Editing a nanobody against a DUF3574 domain-containing protein

The target is a DUF3574 domain-containing protein from Pseudomonadota, or possibly one domain of it: MNYNPQMARVILYFGLDRINKPQVTEEEWHKFLTEEITPNFPIGLTVTHGRGQYKAASGTLYDEDTKVLEIIYEHNSETDALIEDIRSSFKRQYDQESVLRVDSMAVASW

The starting binder is a nanobody: EVQLVESGGGLVQAGGSLRLSCVASGITISSKFMAWYRQPPGNERDWVATIGALGTGYADSVKGRFTVSRDNAKNTLYLQMNSLEPEDTATYYCWDPARGIWGQGTLVTVSS

Folding the sequences together gives this model.
């Protein structure tokens, strides 16, 4: 059994709602995933669908469909920049202010 | 100022090869993910290939025939196109997804 204690785990939360626009469609999400995410992670990734709820600083409660992307990867400056590029691309293309990023350490075997 | 400038397009016979170049200025493209798209005449812009730090991806229609690569020293992205078919006729664009920047395009025409 082989372990890599330097593996990182990132979870990205892509909210699908857009202010004054229809939400990001399944077709739009699939294109973004296929064209911009999957090519960057040959080891693999997992996407699930959920609903996110949060309260903005204004007091407004948001409740929206969310794509949750999980990736196990070797963390370094190149892969960190790659994650940030994906977040920036989604925010620009789909009018999002943020893509939540949660990082942790991982020990993985296969 | 960030610019992407494509070159290398032209007229080629079916079965031929071309190599497209995309020279970046105002940014360093090493480790960034970059992509090639193409727009056939009268059609929408279609994904061709993506290159990132760890891997590449290709549209099914070009897999095995096209290869995306980069030369970090020249700050240049390449698309090697082999076994060209008339259906590959399009304007080819390079794309920086993170910054939202397209090049102006280079026309490839494949004659039968």
């Amino acid at each position: 059994m082989n372990y890599n204690p330097q593996m990182a785990r990132v979870i990205l939360y892509f909210g699908l709602d857009r202010i004054n626009k229809p939400q990001v469609t399944e077709e739009e999400w699939h294109k973004f995933l296929t064209e911009e995410i999957t090519p960057n992670f040959p080891i693999g990734l997992t996407v699930t669908h959920g609903r996110g709820q949060y309260k903005a600083a204004s007091g407004t409660l948001y409740d929206e469909d969310t794509k949750v992307l999980e990736i196990i990867y070797e963390h370094n400056s190149e892969t960190d920049a790659l994650i940030e590029d994906i977040r920036s691309s989604f925010k620009r293309q789909y009018d999002q202010e943020s893509v939540l990023r949660v990082d942790s350490m991982a020990v993985a075997s296969w | 100022e960030v610019q992407l400038v494509e070159s290398g397009g032209g007229l080629v016979q079916a079965g031929g090869s071309l190599r497209l170049s995309c020279v970046a200025s105002g940014i360093t493209i090493s480790s960034k993910f970059m992509a090639w798209y193409r727009q056939p005449p009268g059609n929408e812009r279609d994904w061709v290939a993506t290159i990132g730090a760890l891997g590449t991806g290709y549209a099914d229609s070009v897999k095995g025939r096209f290869t995306v690569s980069r030369d970090n020293a020249k700050n240049t992205l390449y698309l090697q196109m082999n076994s060209l078919e008339p259906e590959d006729t399009a304007t080819y664009y390079c794309w920086d997804p993170a910054r939202g920047i397209w090049g102006q395009g280079t026309l490839v025409t494949v004659s039968s």

The site is mostly helical and draws on two stretches of the target, Thr34 to Phe41 and Glu78 to Gln93. It mixes acidic residues (Glu35, Glu36, Glu78, Asp85) with nonpolar ones (Pro39, Leu82, Ile86), the amide of Asn40 and the positive charge of Arg92. The nanobody meets it with its three binding loops, CDR1 to CDR3, and with framework residues Tyr37 and Trp47. Numbering is sequential along each chain and follows no antibody scheme.

All structures and effects here are computed, not measured. Each mutant is built on the running best, initially the starting binder, and compared with it.

So if I introduce tyrosine in place of the binder's Arg99, does binding go down?

Prediction: Yes, it drops sharply. This CDR3 arginine hydrogen bonds through its backbone to target Arg92, and with tyrosine the binder cannot be placed reliably. Tyrosine has the same backbone atoms, so that contact alone does not explain the loss. Arg99 stays.

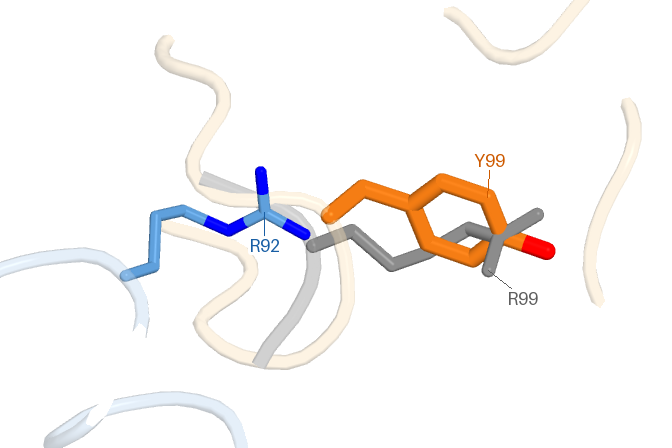
Tyrosine (orange) in place of Arg99 (gray), laid onto the earlier design's pose, with target Arg92 in blue. The close-ups each come from a single predicted structure, whose polar contacts are dashed; the text follows the consensus of the predictions, so the two can differ.

If we swap in leucine in place of the binder's Phe33, does it hold onto the target any differently?

Prediction: Yes, it holds on far better. In CDR1, the phenylalanine lies against target Glu36, Asn40, Leu82, Asp85 and Ile86. Leucine keeps the contacts with Leu82 and Asp85 and adds a backbone hydrogen bond to Asp85. Binder Lys32 now rests against Asp85 too, and binder Ala53 and Leu54 gain backbone hydrogen bonds to target Asn40. In exchange, binder Trp47 leaves target Pro39, and binder Pro97 loses its backbone bond to target Ser89.

Leucine is still nonpolar but less bulky, and its shape may let CDR1 and CDR2 settle close enough for their backbones to bond. This mutant becomes the running best.

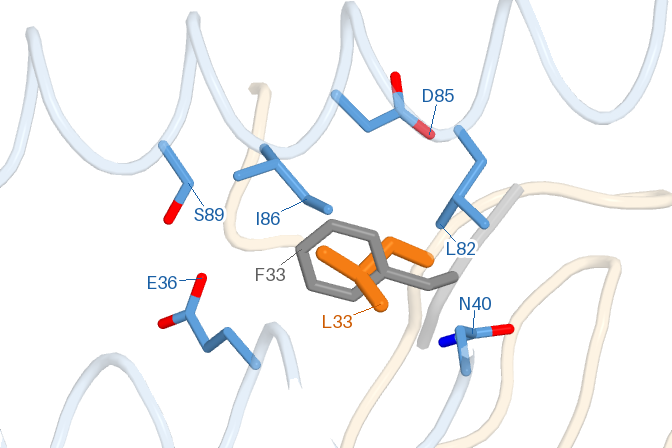
Leucine in place of Phe33, with target Glu36, Asn40, Leu82, Asp85, Ile86 and Ser89.

I'm worried that phenylalanine in place of the binder's Gly57 might wreck binding. Should I be?

Prediction: Yes, binding is expected to worsen greatly. Gly57 in CDR2 only grazes target Pro39, and the mutant has no dependable bound arrangement. Light contact need not mean spare room: a large side chain may crowd the interface or reshape the loop. The glycine is kept.

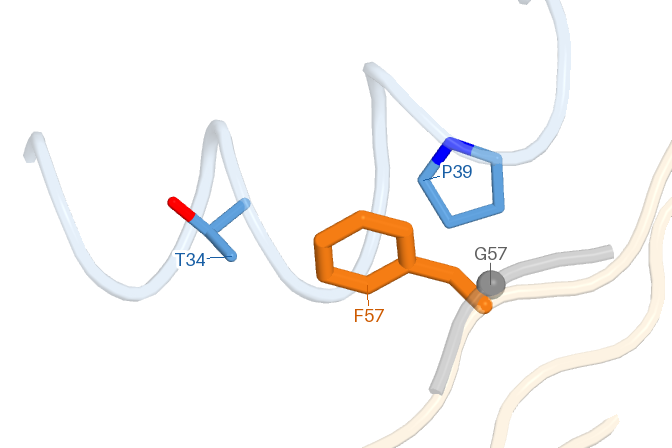
Phenylalanine in place of Gly57, with target Thr34 and Pro39.

With Leu33 now in the binder, does tyrosine in place of its Arg99 hurt or help?

Prediction: It hurts badly. The arginine's backbone bond to target Arg92 again gives way to an uncertain complex. The change in CDR1 has not made tyrosine tolerable, perhaps because CDR3 relies on arginine's charge or flexibility in either setting. The edit is dropped.

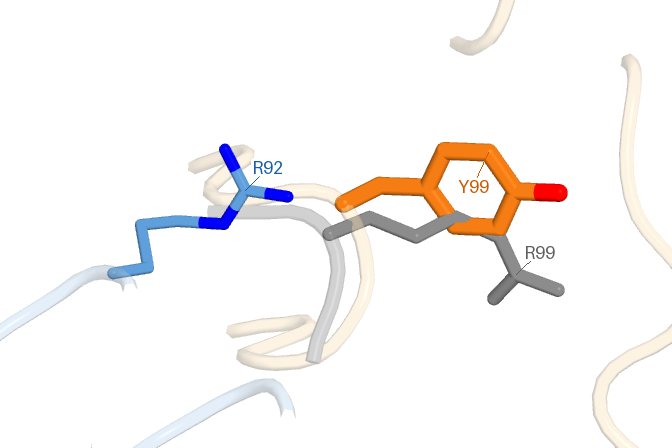
Tyrosine in place of Arg99, overlaid on the earlier design's pose, with target Arg92.

Is serine in place of the binder's Gly55 likely to make it stickier toward the target?

Prediction: No, likely much less sticky. The backbone of Gly55 in CDR2 hydrogen bonds to target Asn40, and with serine no convincing fit emerges. Such a cost for so small an addition suggests that the loop needs a backbone shape, or a closeness of approach, that only glycine readily allows. Gly55 remains.

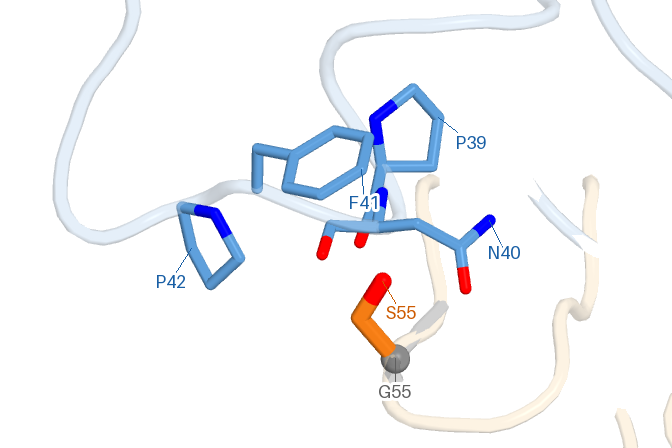
Serine in place of Gly55, laid onto the earlier design's pose, with target Pro39, Asn40, Phe41 and Pro42.

Would lysine in place of the binder's Ala98 hurt its grip on the target?

Prediction: Yes, it would weaken it greatly. Ala98 in CDR3 sits against target Asp85 and makes a backbone hydrogen bond to target Arg92. Lysine keeps both, reaches target Ser88 and forms a salt bridge with Asp85, while binder Lys32 loses its packing against that aspartate.

The two lysines may compete for one acid, and confining a long, charged side chain has its own cost. A new salt bridge is thus no guarantee of a better interface. Ala98 is retained.

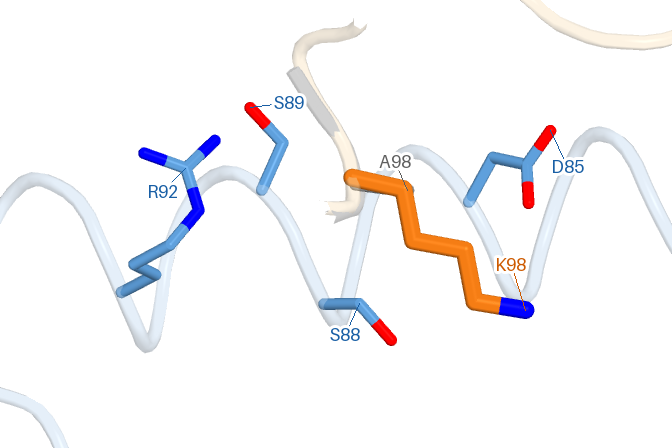
Lysine in place of Ala98, with target Asp85, Ser88, Ser89 and Arg92.

So if I introduce arginine in place of the binder's Gly52, does binding go down?

Prediction: Yes, it falls steeply. Gly52 in CDR2 just brushes target Asn40, and arginine leaves the binder's position unresolved. The neighbouring backbone bonds to Asn40, so a bulky side chain here could push the loop out of reach. The running best is unchanged.

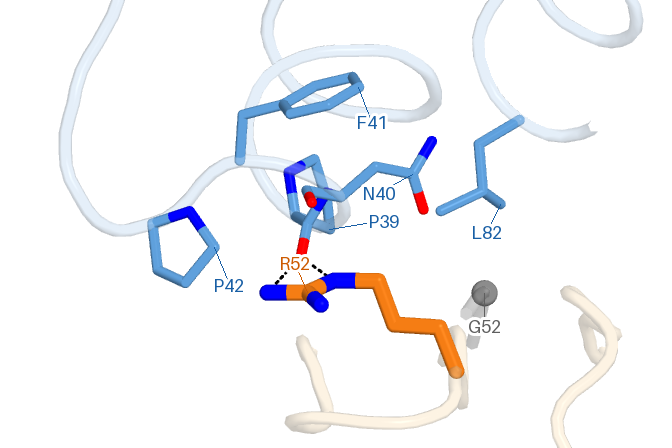
Arginine in place of Gly52, with target Pro39, Asn40, Phe41, Pro42 and Leu82.

If we swap in aspartate in place of the binder's Lys32, does it hold onto the target any differently?

Prediction: Yes, it loses much of its hold. Lys32 in CDR1 lies against target Asp85 and forms a salt bridge with it, whereas the mutant yields no trustworthy complex. The edit removes an attraction and probably adds repulsion between two acids. Lys32 stays.

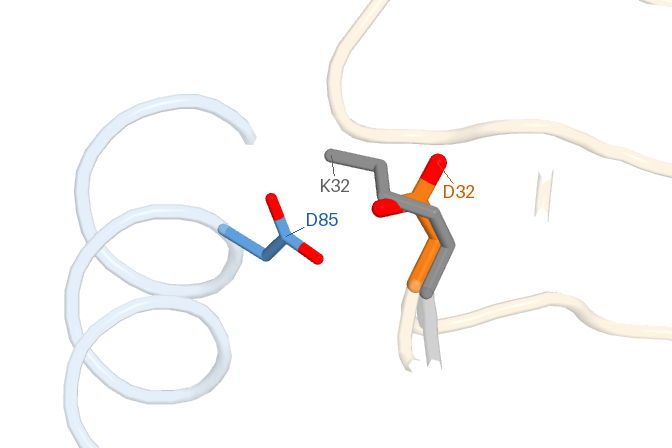
Aspartate in place of Lys32, overlaid on the earlier design's pose, with target Asp85.

I'm worried that phenylalanine in place of the binder's Gly55 might wreck binding. Should I be?

Prediction: Yes, binding is expected to be far worse. Where glycine gives CDR2 a backbone bond to target Asn40, phenylalanine leaves no clear way to dock. A small polar residue and a large aromatic one both fare poorly, which points to the loss of glycine itself as the cause. The edit is set aside.

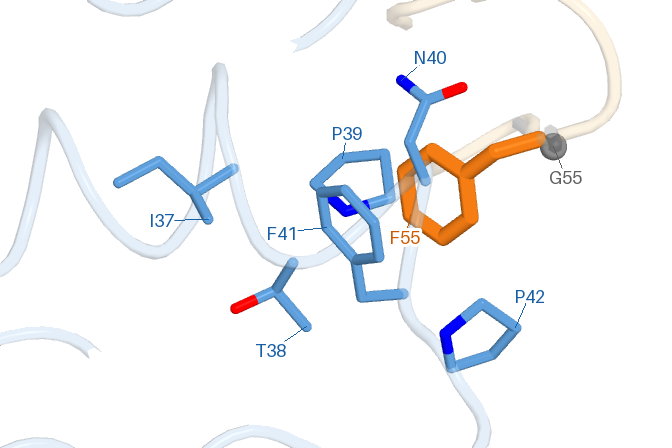
Phenylalanine in place of Gly55, laid onto the earlier design's pose, with target residues Ile37 through Pro42.

Does tyrosine in place of the binder's Gly52 hurt or help binding?

Prediction: It hurts a great deal. Glycine's faint contact with target Asn40 is replaced by an interface too uncertain to read. Tyrosine is neutral and arginine charged, so their shared bulk, or the loss of glycine's flexibility in CDR2, is the likelier problem. Gly52 is kept.

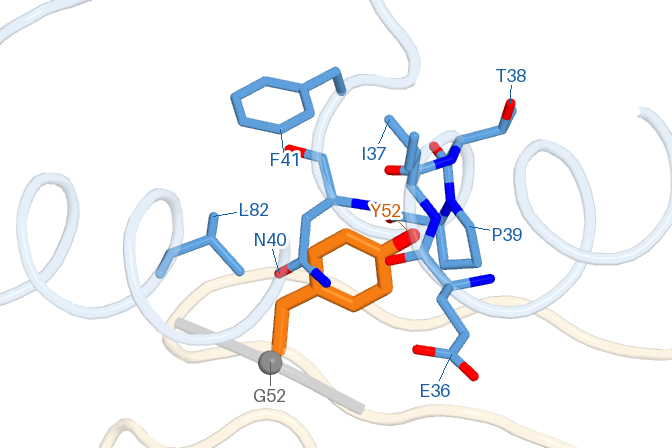
Tyrosine in place of Gly52, overlaid on the earlier design's pose, with target Glu36 through Phe41 and Leu82.

Is alanine in place of the binder's Pro97 likely to make it stickier toward the target?

Prediction: Yes, likely stickier. Pro97 in CDR3 rests on target Glu36. Alanine instead makes a backbone hydrogen bond to target Arg92, and binder Trp95 takes up contact with Glu36. Proline's ring restricts the backbone, so a small, neutral replacement may let the loop adjust toward both target residues. This mutant, which also carries Leu33, becomes the running best.

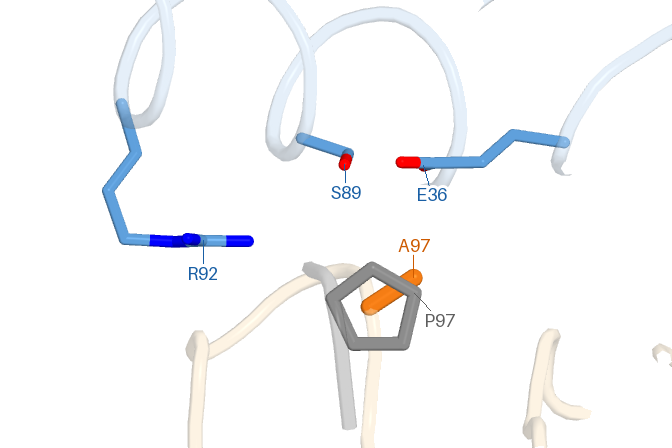
Alanine in place of Pro97, with target Glu36, Ser89 and Arg92.

Would aspartate in place of the binder's Ala97 hurt its grip on the target?

Prediction: Yes, it would weaken it severely. Alanine's backbone bonds to target Arg92, but with aspartate the binder finds no reliable seat. Although an acid could in principle pair with Arg92, target Glu36 and Asp85 are also nearby and may repel it. Ala97 is carried forward.

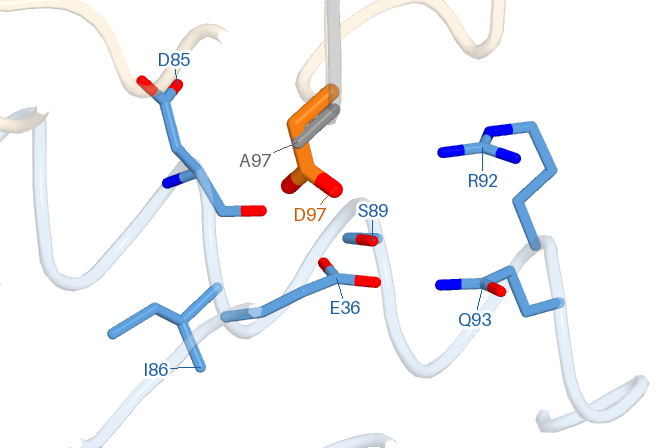
Aspartate in place of Ala97, laid onto the earlier design's pose, with target Glu36, Asp85, Ile86, Ser89, Arg92 and Gln93.

So if I introduce isoleucine in place of the binder's Leu33, does binding go down?

Prediction: Yes, it drops. Like leucine, isoleucine contacts target Leu82 and Asp85 and keeps the backbone bond to Asp85, but it touches target Ile86 where leucine now touches Glu36. Binder Leu54 and Gly55 also lose their backbone bonds to target Asn40. The two side chains are equal in size, so isoleucine's branching nearer the backbone may alter how CDR1 sits, with CDR2 paying the price. Leu33 remains.

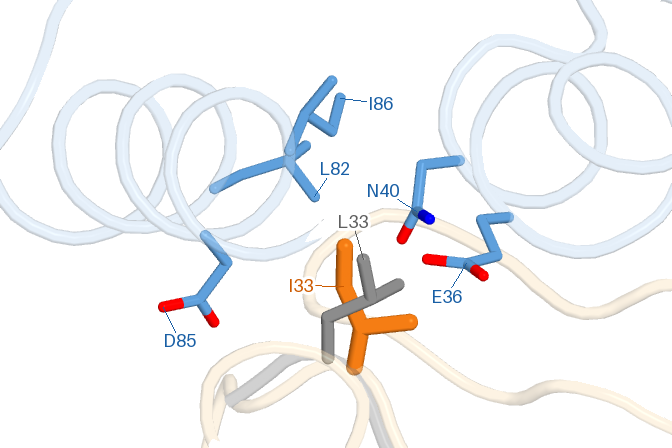
Isoleucine in place of Leu33, with target Glu36, Asn40, Leu82, Asp85 and Ile86.

If we swap in methionine in place of the binder's Thr50, does it hold onto the target any differently?

Prediction: Yes, its hold is far weaker. Thr50 in CDR2 hydrogen bonds to the backbone of target Glu35 and nestles against target Pro39, while the mutant's placement is in doubt. Methionine lacks the hydroxyl for that bond and may also be too long for the space. The threonine is retained.

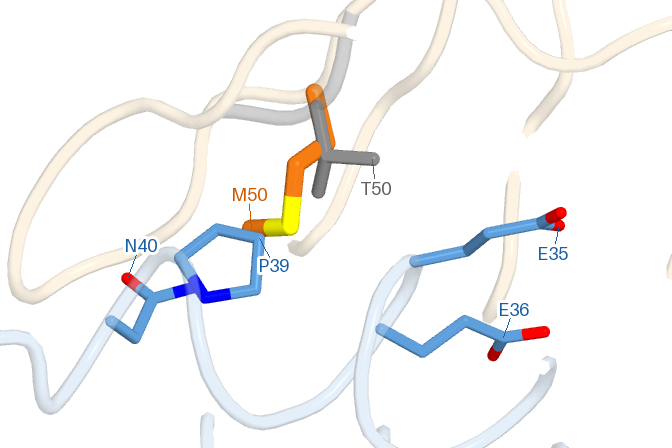
Methionine in place of Thr50, overlaid on the earlier design's pose, with target Glu35, Glu36, Pro39 and Asn40.

I'm worried that arginine in place of the binder's Gly57 might wreck binding. Should I be?

Prediction: Yes, binding is expected to suffer heavily. The glycine skims target Pro39, and arginine, like phenylalanine, gives no well-defined complex. This CDR2 position seems to need smallness or flexibility, though two large replacements cannot tell us which. The running best stands.

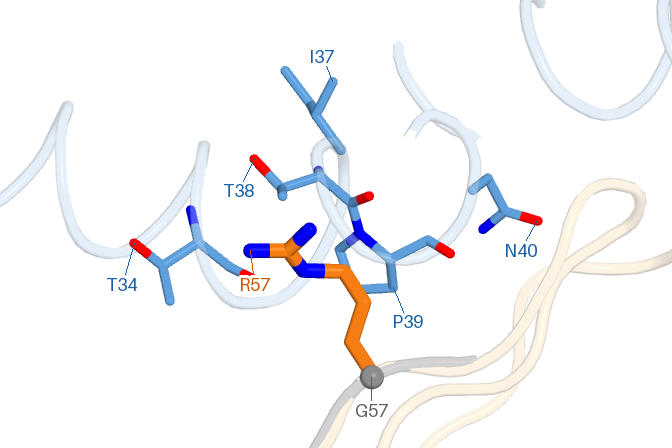
Arginine in place of Gly57, with target Thr34 and Ile37 through Asn40.

Does isoleucine in place of the binder's Lys32 hurt or help binding?

Prediction: It hurts. The salt bridge from CDR1 to target Asp85 disappears, and isoleucine hardly reaches that residue. The loss is milder than with aspartate earlier, which fits the idea that removing an attraction costs less than turning it into repulsion. Lys32 is kept.

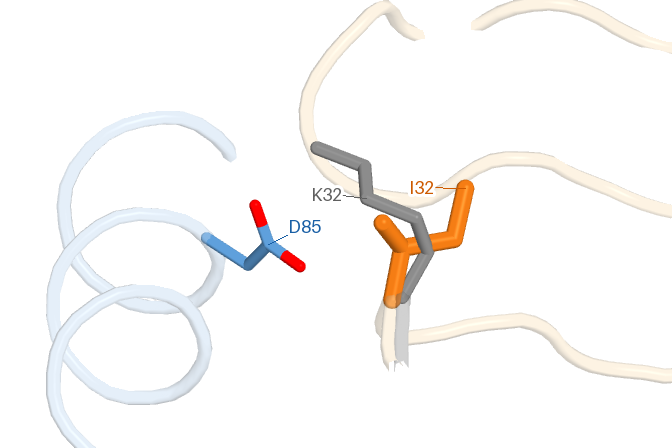
Isoleucine in place of Lys32, with target Asp85.

The best design overall carries leucine in place of Phe33 and alanine in place of Pro97. It is predicted to bind far better than the start, and its interface is modelled with confidence.

Its sequence is: EVQLVESGGGLVQAGGSLRLSCVASGITISSKLMAWYRQPPGNERDWVATIGALGTGYADSVKGRFTVSRDNAKNTLYLQMNSLEPEDTATYYCWDAARGIWGQGTLVTVSS

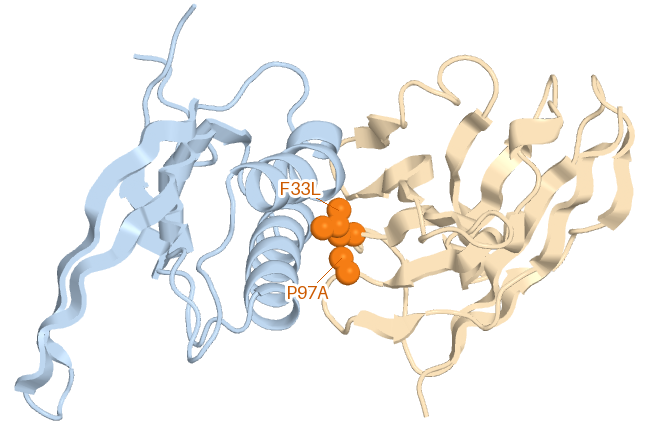
The whole final complex, with the target pale blue, the binder pale orange and the side chains of binder Leu33 and Ala97 as orange spheres.

What does this target want from a binder? In CDR1, the predictions favor a positive lysine at 32 to pair with target Asp85, and leucine at 33, over phenylalanine or isoleucine, against target Glu36, Leu82 and Asp85. In CDR3 they favor small, neutral alanines at 97 and 98, the first bonding through its backbone to target Arg92 and the second resting on Asp85, with binder Trp95 against Glu36.

In CDR2 they favor a short, hydroxyl-bearing threonine at 50 beside target Glu35 and Pro39, and glycines at 52, 55 and 57. These probably help the backbone of binder residues 53 to 56 bond to target Asn40 and Pro39. Binder Tyr37 and Trp47 meet target Glu35, and binder Leu54 lies against target Phe41, Thr79 and Leu82, though no mutant tests those side chains.

The predictions argue against replacing those glycines, against acids at binder positions 32 and 97, and against isoleucine at 32, methionine at 50, lysine at 98 and tyrosine at 99. On the whole, they favor compact side chains that let the binder's backbone reach the target, while keeping the salt bridge from Lys32.